The nanobody covers a largely helical surface of a DUF6922 domain-containing protein from a Patescibacteria bacterium, where aromatic and leucine side chains lie beside polar loops. All structures and binding outcomes here are computed, and none has been checked by experiment.

Target sequence: MNVVPSKFQPLFPSSNIQNLDIQGDKNYIIQTLLKNSTLDGWKWMLETYSNEDVSAVLKTSRLLTPKDVYFWGLFLHVPQSEILCLNKDLQKTPKTSWVY

Starting nanobody: QVQLQESGGGLVQAGDSLRLSCAASGRTDRLEIYGWFRQAPGKEREFVAASGGITYIADSVKGRFTISRNNAKNTVYLQMNSLKPEDTAVYYCVAKWTVTDYEKGTKRVYLYWGQGTQVTVSS

Here is the predicted structure of the unmutated complex.
């Protein structure tokens, strides 16, 4: 359970998923799947990571765009005011906790 | 076990309307039906519409599709007007089930979808 299932390799065009650690690379893996995935990939993400882990990436990612996050904000009950790419006040203050 | 059953698909002509339904059965006490995705042959799944306090409709169908729910029946509907050939796809309803781990104070969310209902729009 330390690697992403091989069937999801097409969802990670910039990485060899055999080299990803599910725990150590969780923010990268979650961000990648939130931005572009299949339904199976999303199901796997939600089974693998907690709601809090997924929500944290949703809120702090600098790569996600509004079209990437509207559904997930509704689905995970994350207020739009807490999502970086939807809140211009948050965007004015770079933080080390943002996911690049 | 939870099952989602989509219905209401079919073959129609461009400009026609269809209404899709998705009903949940089984152990539905924590299940919420949230929306619709679609997948055309050879294409990635595309978000269509969701409802969960606020309604969100994908730009590609905004103005033509509307989503509604009957919470008492655990049923969600997709009204599709002014159908176009590019709307041809299998339509999946999507729902979530939330489990609370009270010892850790955390929640897990599980995603469910049915087998889909085919919508085919001929020109």
């Amino acid at each position: 359970m330390n690697v992403v299932p091989s069937k999801f390799q097409p969802l990670f065009p910039s990485s060899n998923i055999q080299n990803l650690d599910i725990q150590g690379d969780k923010n990268y893996i979650i961000q990648t799947l939130l931005k572009n995935s299949t339904l199976d990939g999303w199901k796997w993400m939600l089974e693998t990571y907690s709601n809090e882990d997924v929500s944290a990436v949703l809120k702090t990612s600098r790569l996600l765009t509004p079209k990437d996050v509207y559904f997930w904000g509704l689905f995970l009950h994350v207020p739009q005011s807490e999502i970086l790419c939807l809140n211009k006040d948050l965007q004015k203050t770079p933080k080390t906790s943002w996911v690049y | 076990q939870v099952q989602l059953q989509e219905s209401g698909g079919g073959l129609v002509q461009a400009g026609d309307s269809l209404r899709l339904s998705c009903a949940a059965s089984g152990r539905t006490d924590r299940l919420e039906i949230y929306g619709w995705f679609r997948q055309a042959p050879g294409k990635e799944r595309e978000f269509v519409a969701a409802s969960g306090g606020i309604t969100y409709i994908a730009d590609s169908v905004k103005g033509r599709f509307t989503i509604s729910r009957n919470n008492a029946k655990n049923t969600v509907y997709l009204q599709m007007n002014s159908l176009k050939p590019e709307d041809t796809a299998v339509y999946y309803c999507v729902a979530k089930w939330t489990v609370t781990d009270y010892e850790k104070g955390t929640k897990r969310v599980y995603l469910y979808w049915g087998q889909g209902t085919q919508v085919t729009v001929s020109s």

Residues are numbered sequentially along each chain, without an antibody numbering scheme. At the start, the binder's framework rests on target Leu39, Trp42 and Phe71, its CDR2 on Tyr70 and Leu74, and its CDR3 on Leu46, Asn51 and Phe75. Binder Tyr34 and Lys96 both hydrogen-bond to target His77. Each design is made from and compared with the reference, the best design so far, initially this starting nanobody.

## Design 1

Tyr34Trp/Ile54Arg/Lys107Gly leaves predicted affinity about the same. In CDR1, tryptophan loses the hydrogen bond that Tyr34 makes to target His77. In CDR2, arginine only grazes target Leu74, against which Ile54 sits. CDR3 position 107 brushes target Asn51 either way. These contacts may be dispensable, but the reference stays.

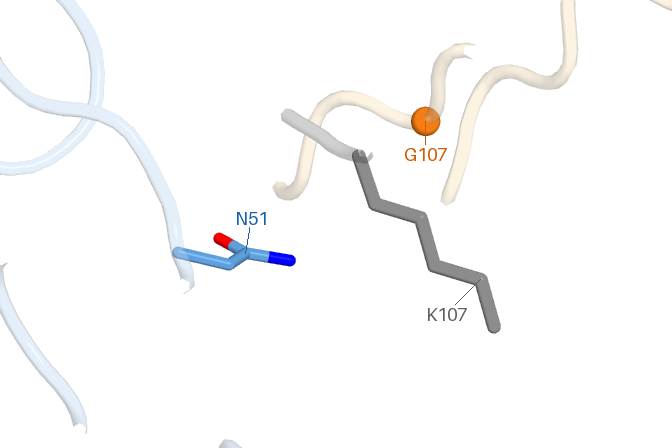
Lys107Gly near target Asn51, with the old side chain gray, the new one orange and target residues blue. In every panel, a dashed line is a polar contact in that particular model; only those that persist from model to model count as bonds in the text.

## Design 2

Ala50Arg/Tyr56Phe/Tyr110Glu is predicted to bind much more weakly, and no reliable binding arrangement emerges. In the reference, CDR2's Ala50 lies at the edge of target Leu74 and Tyr56 leans on target Tyr70, while CDR3's Tyr110 skims target Glu47. A bulky charge beside the leucine, or one acid near another, could be responsible.

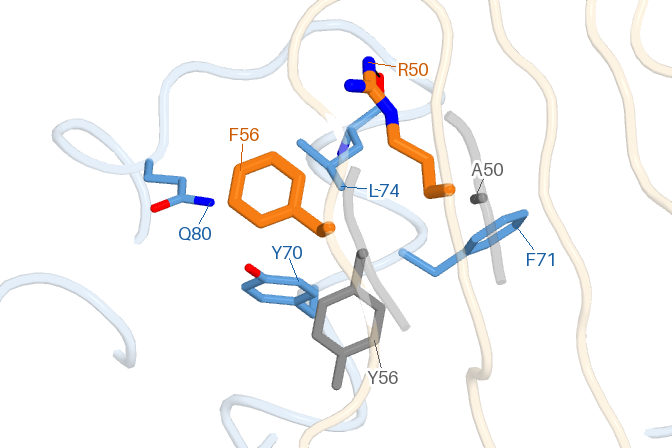
Tyr56Phe and Ala50Arg with target Tyr70, Phe71, Leu74 and Gln80.

## Design 3

With Tyr34Met/Ile54Met/Leu111Lys, predicted affinity falls sharply, and the new contacts are uncertain. The earlier changes at 34 and 54 were tolerated, which casts suspicion on CDR3's Leu111. It nestles against target Leu46 and Phe75, a greasy site likely to suit a charged lysine poorly.

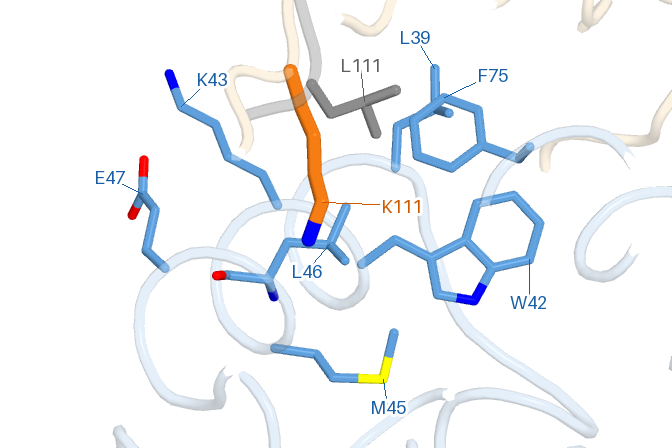
Leu111Lys laid onto the reference pose, with target residues including Trp42, Leu46 and Phe75.

## Design 4

The CDR3 edits Lys96Val/Gly105Lys/Arg108Val are predicted to destabilize the complex. Lys96 hydrogen-bonds to target His77 and the Phe75 backbone, and Arg108 to the target's Glu47 backbone, while Gly105 has no lasting contact. Valine side chains cannot make such bonds, though without a trustworthy pose the cause remains open.

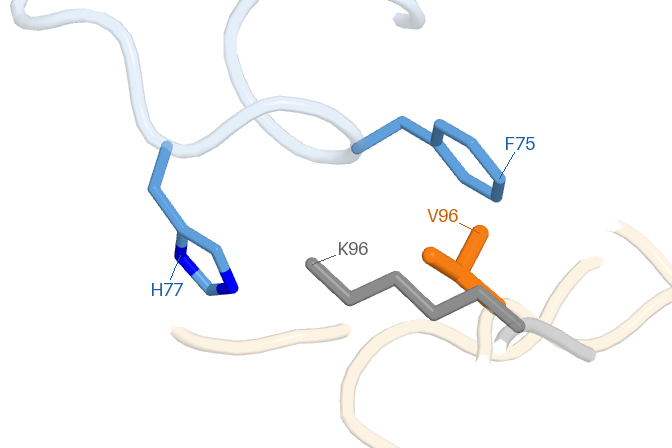
Lys96Val laid onto the reference pose, beside target Phe75 and His77.

## Design 5

Tyr34Asp/Arg108His/Val109Leu is predicted to bind more tightly and becomes the reference. Asp34 and His108 give up their predecessors' hydrogen bonds to target His77 and Glu47, keeping only light contacts. In CDR3, Leu109 retains valine's contacts with target Asn51 and Phe75, reaches Leu76, and hydrogen-bonds to Asn51 through its own backbone. The longer side chain plausibly fills this hydrophobic patch better, although its share of the gain is not isolated.

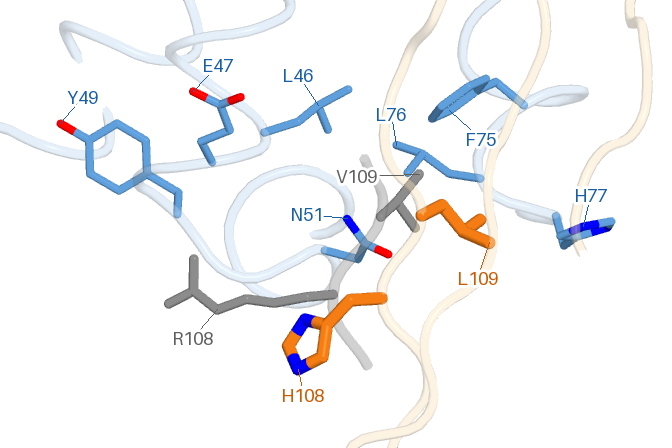
Val109Leu and Arg108His with target residues including Glu47, Asn51, Phe75 and Leu76.

## Design 6

Predicted affinity falls with Ile33Arg/Gly53Tyr. Neither original residue holds the target steadily. Arg33 in CDR1 finds no partner either, and Tyr53 in CDR2 just brushes target His77. The binder shifts: its Phe47 trades target Tyr70 for Trp42 and Trp72, and its Val94 leaves target Phe71. The larger side chains seem to disturb the fit while adding little.

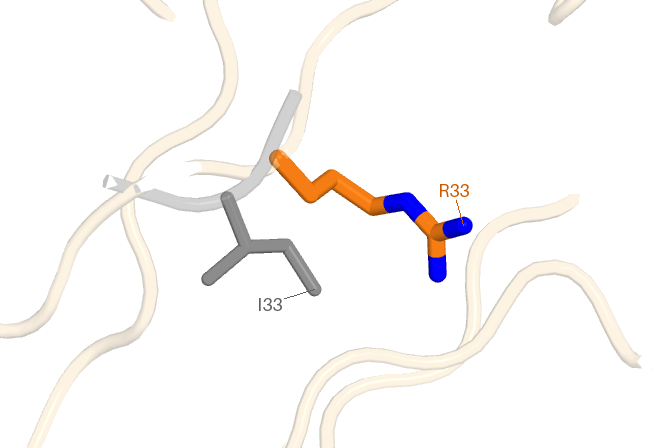
Ile33Arg, with no target residue close enough to be drawn.

## Design 7

Glu32Asp/Ile33Arg/Gly53Tyr is also predicted to bind more weakly than the reference. CDR1's Glu32 has no stable target contact to lose, and the variant cannot be placed with confidence. Shortening this acid does not rescue the other two edits.

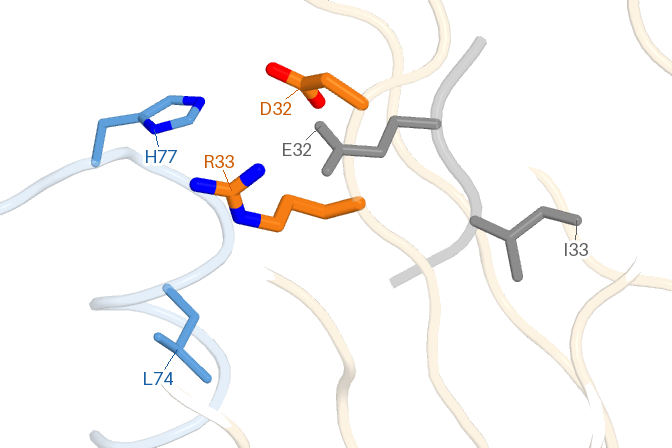
Ile33Arg and Glu32Asp laid onto the reference pose, near target Leu74 and His77.

## Design 8

Ile33Arg/Lys104Arg/Lys107Asn is predicted to destabilize the complex severely, leaving no dependable pose. Of the replaced residues, only CDR3's Lys107 reaches the target, and just faintly, at Asn51. The contacts do not explain so large a loss.

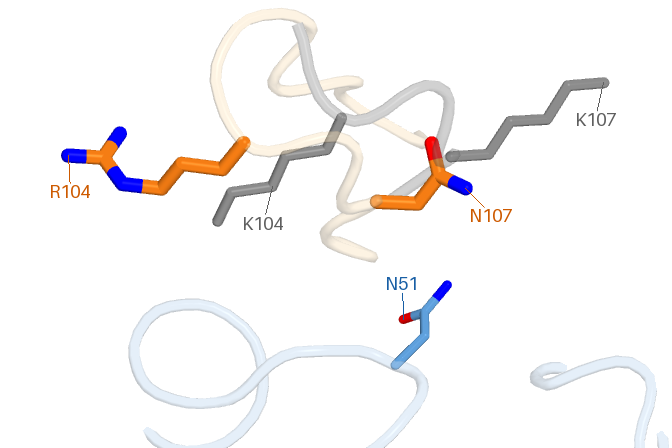
Lys107Asn and Lys104Arg with target Asn51.

## Design 9

Tyr56Gln/Lys107Gln/Tyr110Lys lowers predicted affinity. In the reference, Tyr56 lies across target Tyr70 and Leu74, Tyr110 meets target Leu46 and Glu47, and Lys107 grazes target Asn51. The new arrangement is uncertain, but trading aromatic rings for flexible polar chains may cost useful packing.

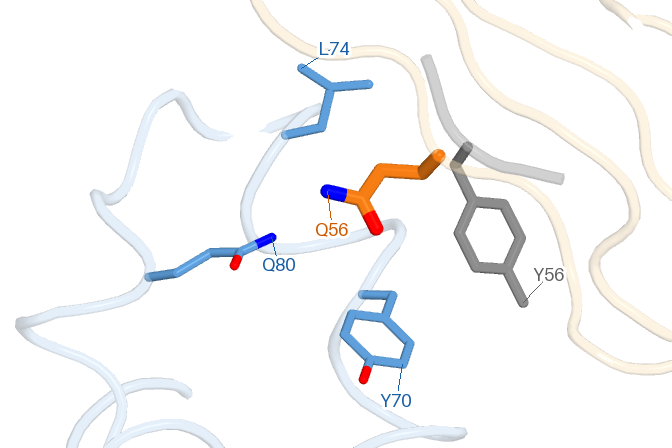
Tyr56Gln with target Tyr70, Leu74 and Gln80.

## Design 10

Ile33Arg alone is predicted to weaken binding, and the model settles on no clear pose. Since Ile33 makes no steady target contact, the likelier problem is fitting a long, charged side chain among the present neighbors.

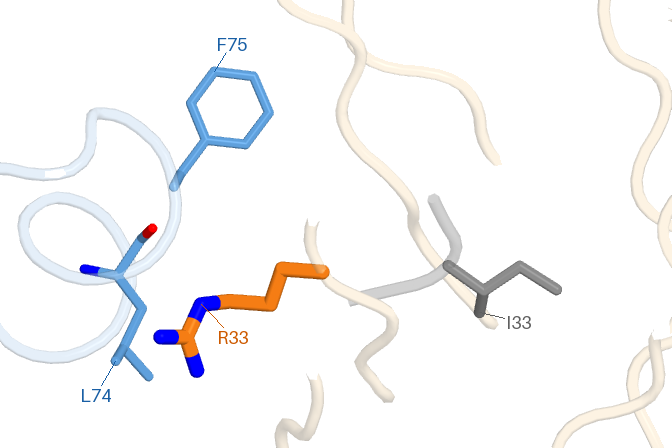
Ile33Arg laid onto the reference pose, near target Leu74 and Phe75.

## Design 11

Predicted affinity falls steeply with Tyr56Phe/Lys96Gln/Thr98Val. Lys96 now hydrogen-bonds to target His77 and the backbone of Leu74 and Phe75, and the shorter, neutral glutamine may not replace it. Position 56 loses its hydroxyl, while CDR3's Thr98 has no firm contact to lose. No convincing pose helps separate these effects.

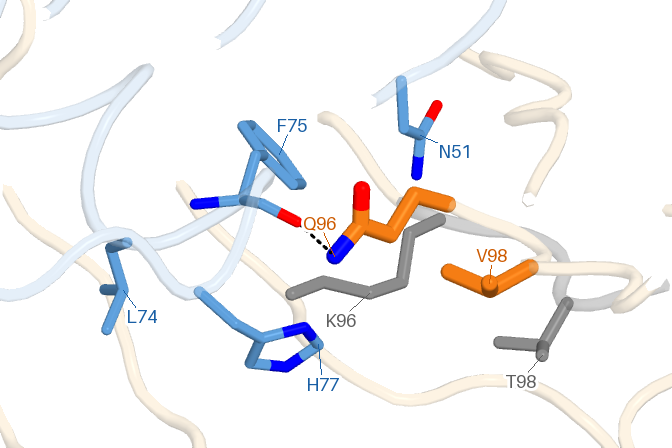
Lys96Gln and Thr98Val with target Asn51, Leu74, Phe75 and His77.

## Design 12

Tyr56Phe/Lys96Tyr/Leu109Tyr is predicted to bind far more weakly, with its placement unresolved. Lys96 and Leu109 both contact target Phe75 in the reference, so two large rings could crowd that spot. Tyr56Phe has appeared only in heavy losses, but never on its own.

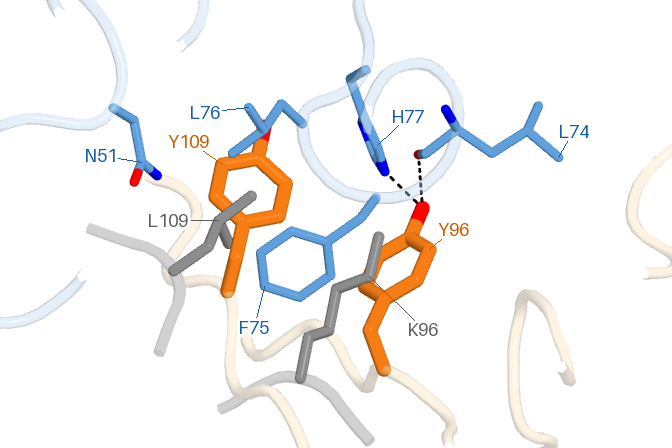
Leu109Tyr and Lys96Tyr with target residues including Asn51, Phe75 and His77.

## Design 13

Lys96Val/Leu109Phe/Leu111Gly is predicted to destabilize the complex greatly, and yields no credible pose. All three original residues contact target Phe75, and Leu111 also meets target Trp42. The edits remove lysine's hydrogen bonding, enlarge one leucine and strip away the other, probably spoiling the fit around that ring.

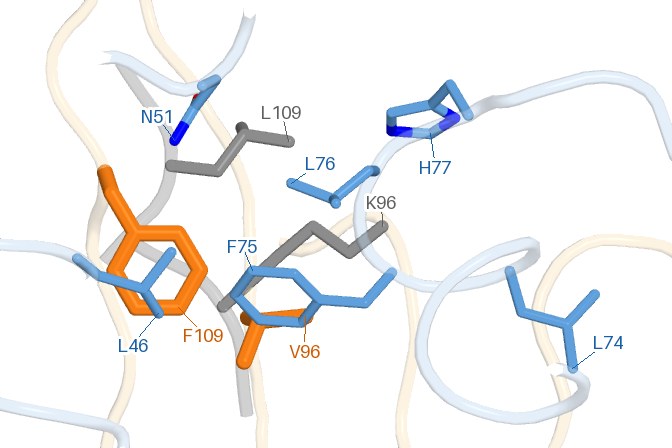
Leu109Phe and Lys96Val laid onto the reference pose, with target residues including Leu46, Phe75 and Leu76.

## Design 14

With Ile33Arg/Gly53Tyr/Lys96Gly, predicted affinity rises sharply, making this the reference. Gly96 barely reaches target Phe75, but Arg33 now hydrogen-bonds to that residue's backbone and lies against both it and target His77. Tyr53 lightly meets target Leu74 and His77. CDR3 also rearranges, with Thr106, Lys107 and His108 engaging target Ser50, Asn51 and Tyr49, respectively, while Leu111 leaves target Trp42.

Only Lys96Gly separates this from design 6, so it makes the difference in this setting. Removing the lysine apparently frees room for Arg33 to take over its role, and may relieve repulsion between two positive charges.

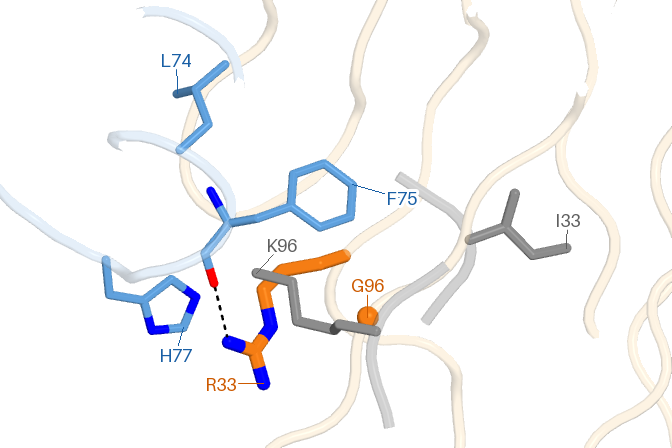
Lys96Gly and Ile33Arg with target Leu74, Phe75 and His77.

## Design 15

Gly52Ser is predicted to stabilize the complex and is carried forward. Where CDR2's glycine has no steady contact, serine touches target Leu74 and hydrogen-bonds to its backbone and to target His77. Neighboring Tyr53 gains contact with target Val78 and Pro79, and a hydrogen bond to the Val78 backbone. A small hydroxyl seems well suited to anchoring the loop where the target's helix ends.

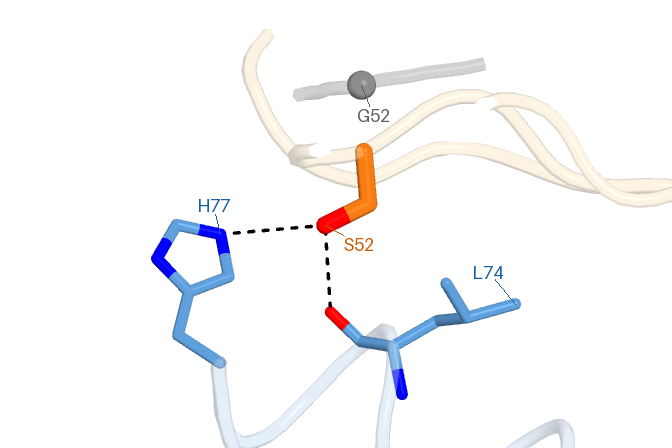
Gly52Ser with target Leu74 and His77.

## Design 16

Trp97Glu/Tyr110Arg is predicted to bind more tightly and becomes the reference. Neither CDR3 position holds the target steadily before or after. Leu109 gains contact with target Trp72, while Arg33 and Ser52 lose hydrogen bonds to target His77. The contacts do not clearly explain the gain, which may come indirectly from loop shape.

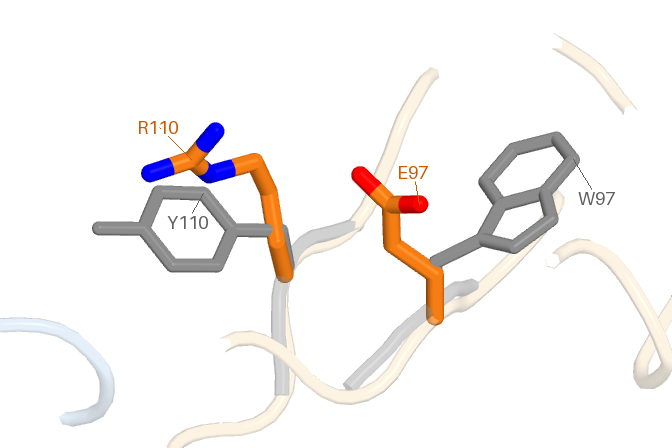
Tyr110Arg and Trp97Glu, with no target residue close enough to be drawn.

## Design 17

Gly96Ser/Leu109Ala lowers predicted affinity, so the reference stays. Alanine keeps the contact with target Leu46 and the backbone bond to Asn51, but loses leucine's reach to Trp72, Phe75 and Leu76. Ser96 presses on target Phe75, and Arg33 moves its hydrogen bond from that residue's backbone to that of target Leu74. Binder Glu32 gains a bond to target His77, evidently too little to compensate. Both lost packing and renewed crowding could contribute.

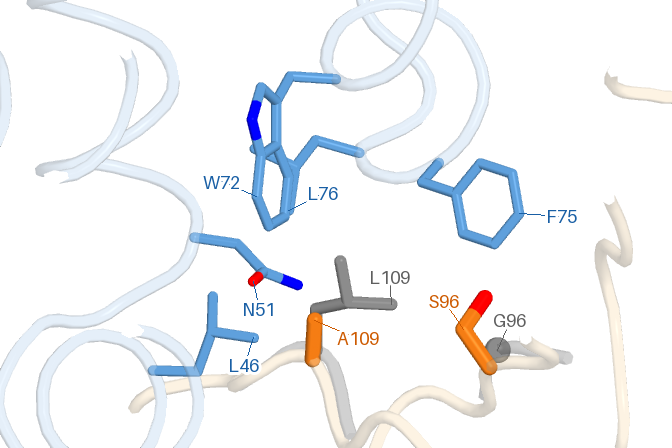
Leu109Ala and Gly96Ser with target Leu46, Asn51, Trp72, Phe75 and Leu76.

## What the target wants

Design 16 is the best overall, with a confidently modelled interface and predicted binding far tighter than at the start. It carries Ile33Arg/Tyr34Asp/Gly52Ser/Gly53Tyr/Lys96Gly/Trp97Glu/Arg108His/Val109Leu/Tyr110Arg.

Final nanobody: QVQLQESGGGLVQAGDSLRLSCAASGRTDRLERDGWFRQAPGKEREFVAASSYITYIADSVKGRFTISRNNAKNTVYLQMNSLKPEDTAVYYCVAGETVTDYEKGTKHLRLYWGQGTQVTVSS

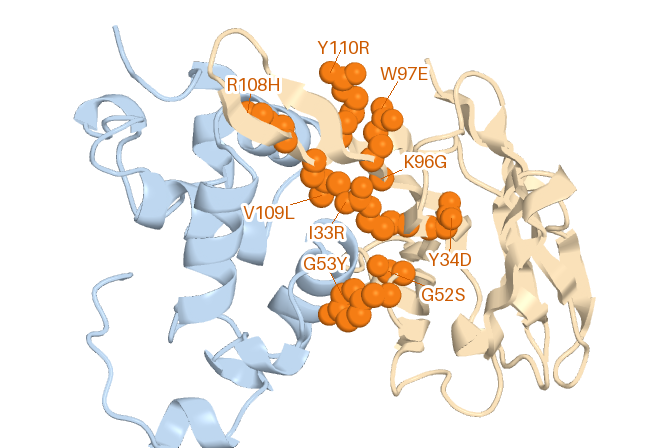
The final complex, with the target pale blue, the binder pale orange and side chains that differ from the start as orange spheres.

The predictions favor hydrophobic coverage of the target's helices. Binder Leu109 and Leu111 cover target Leu46, Trp72 and Phe75, while Phe37, Phe47, Tyr56 and Trp113 together lay aromatic rings over target Leu39, Trp42, Tyr70, Phe71 and Leu74.

Around this core, they favor polar groups that reach the target's backbone: Arg33 to Phe75, a small Ser52 to Leu74, Tyr53 to Val78 and Gln80, and His108 to Leu46 and Tyr49. The binder's own backbone at 107 and 109 holds target Asn51.

The modelled outcomes argue against keeping Lys96 alongside Arg33, which does best with glycine at 96. They also caution against alanine or an aromatic ring at 109, lysine or glycine at 111, and replacing Tyr56, although each of those changes came only in combination with others.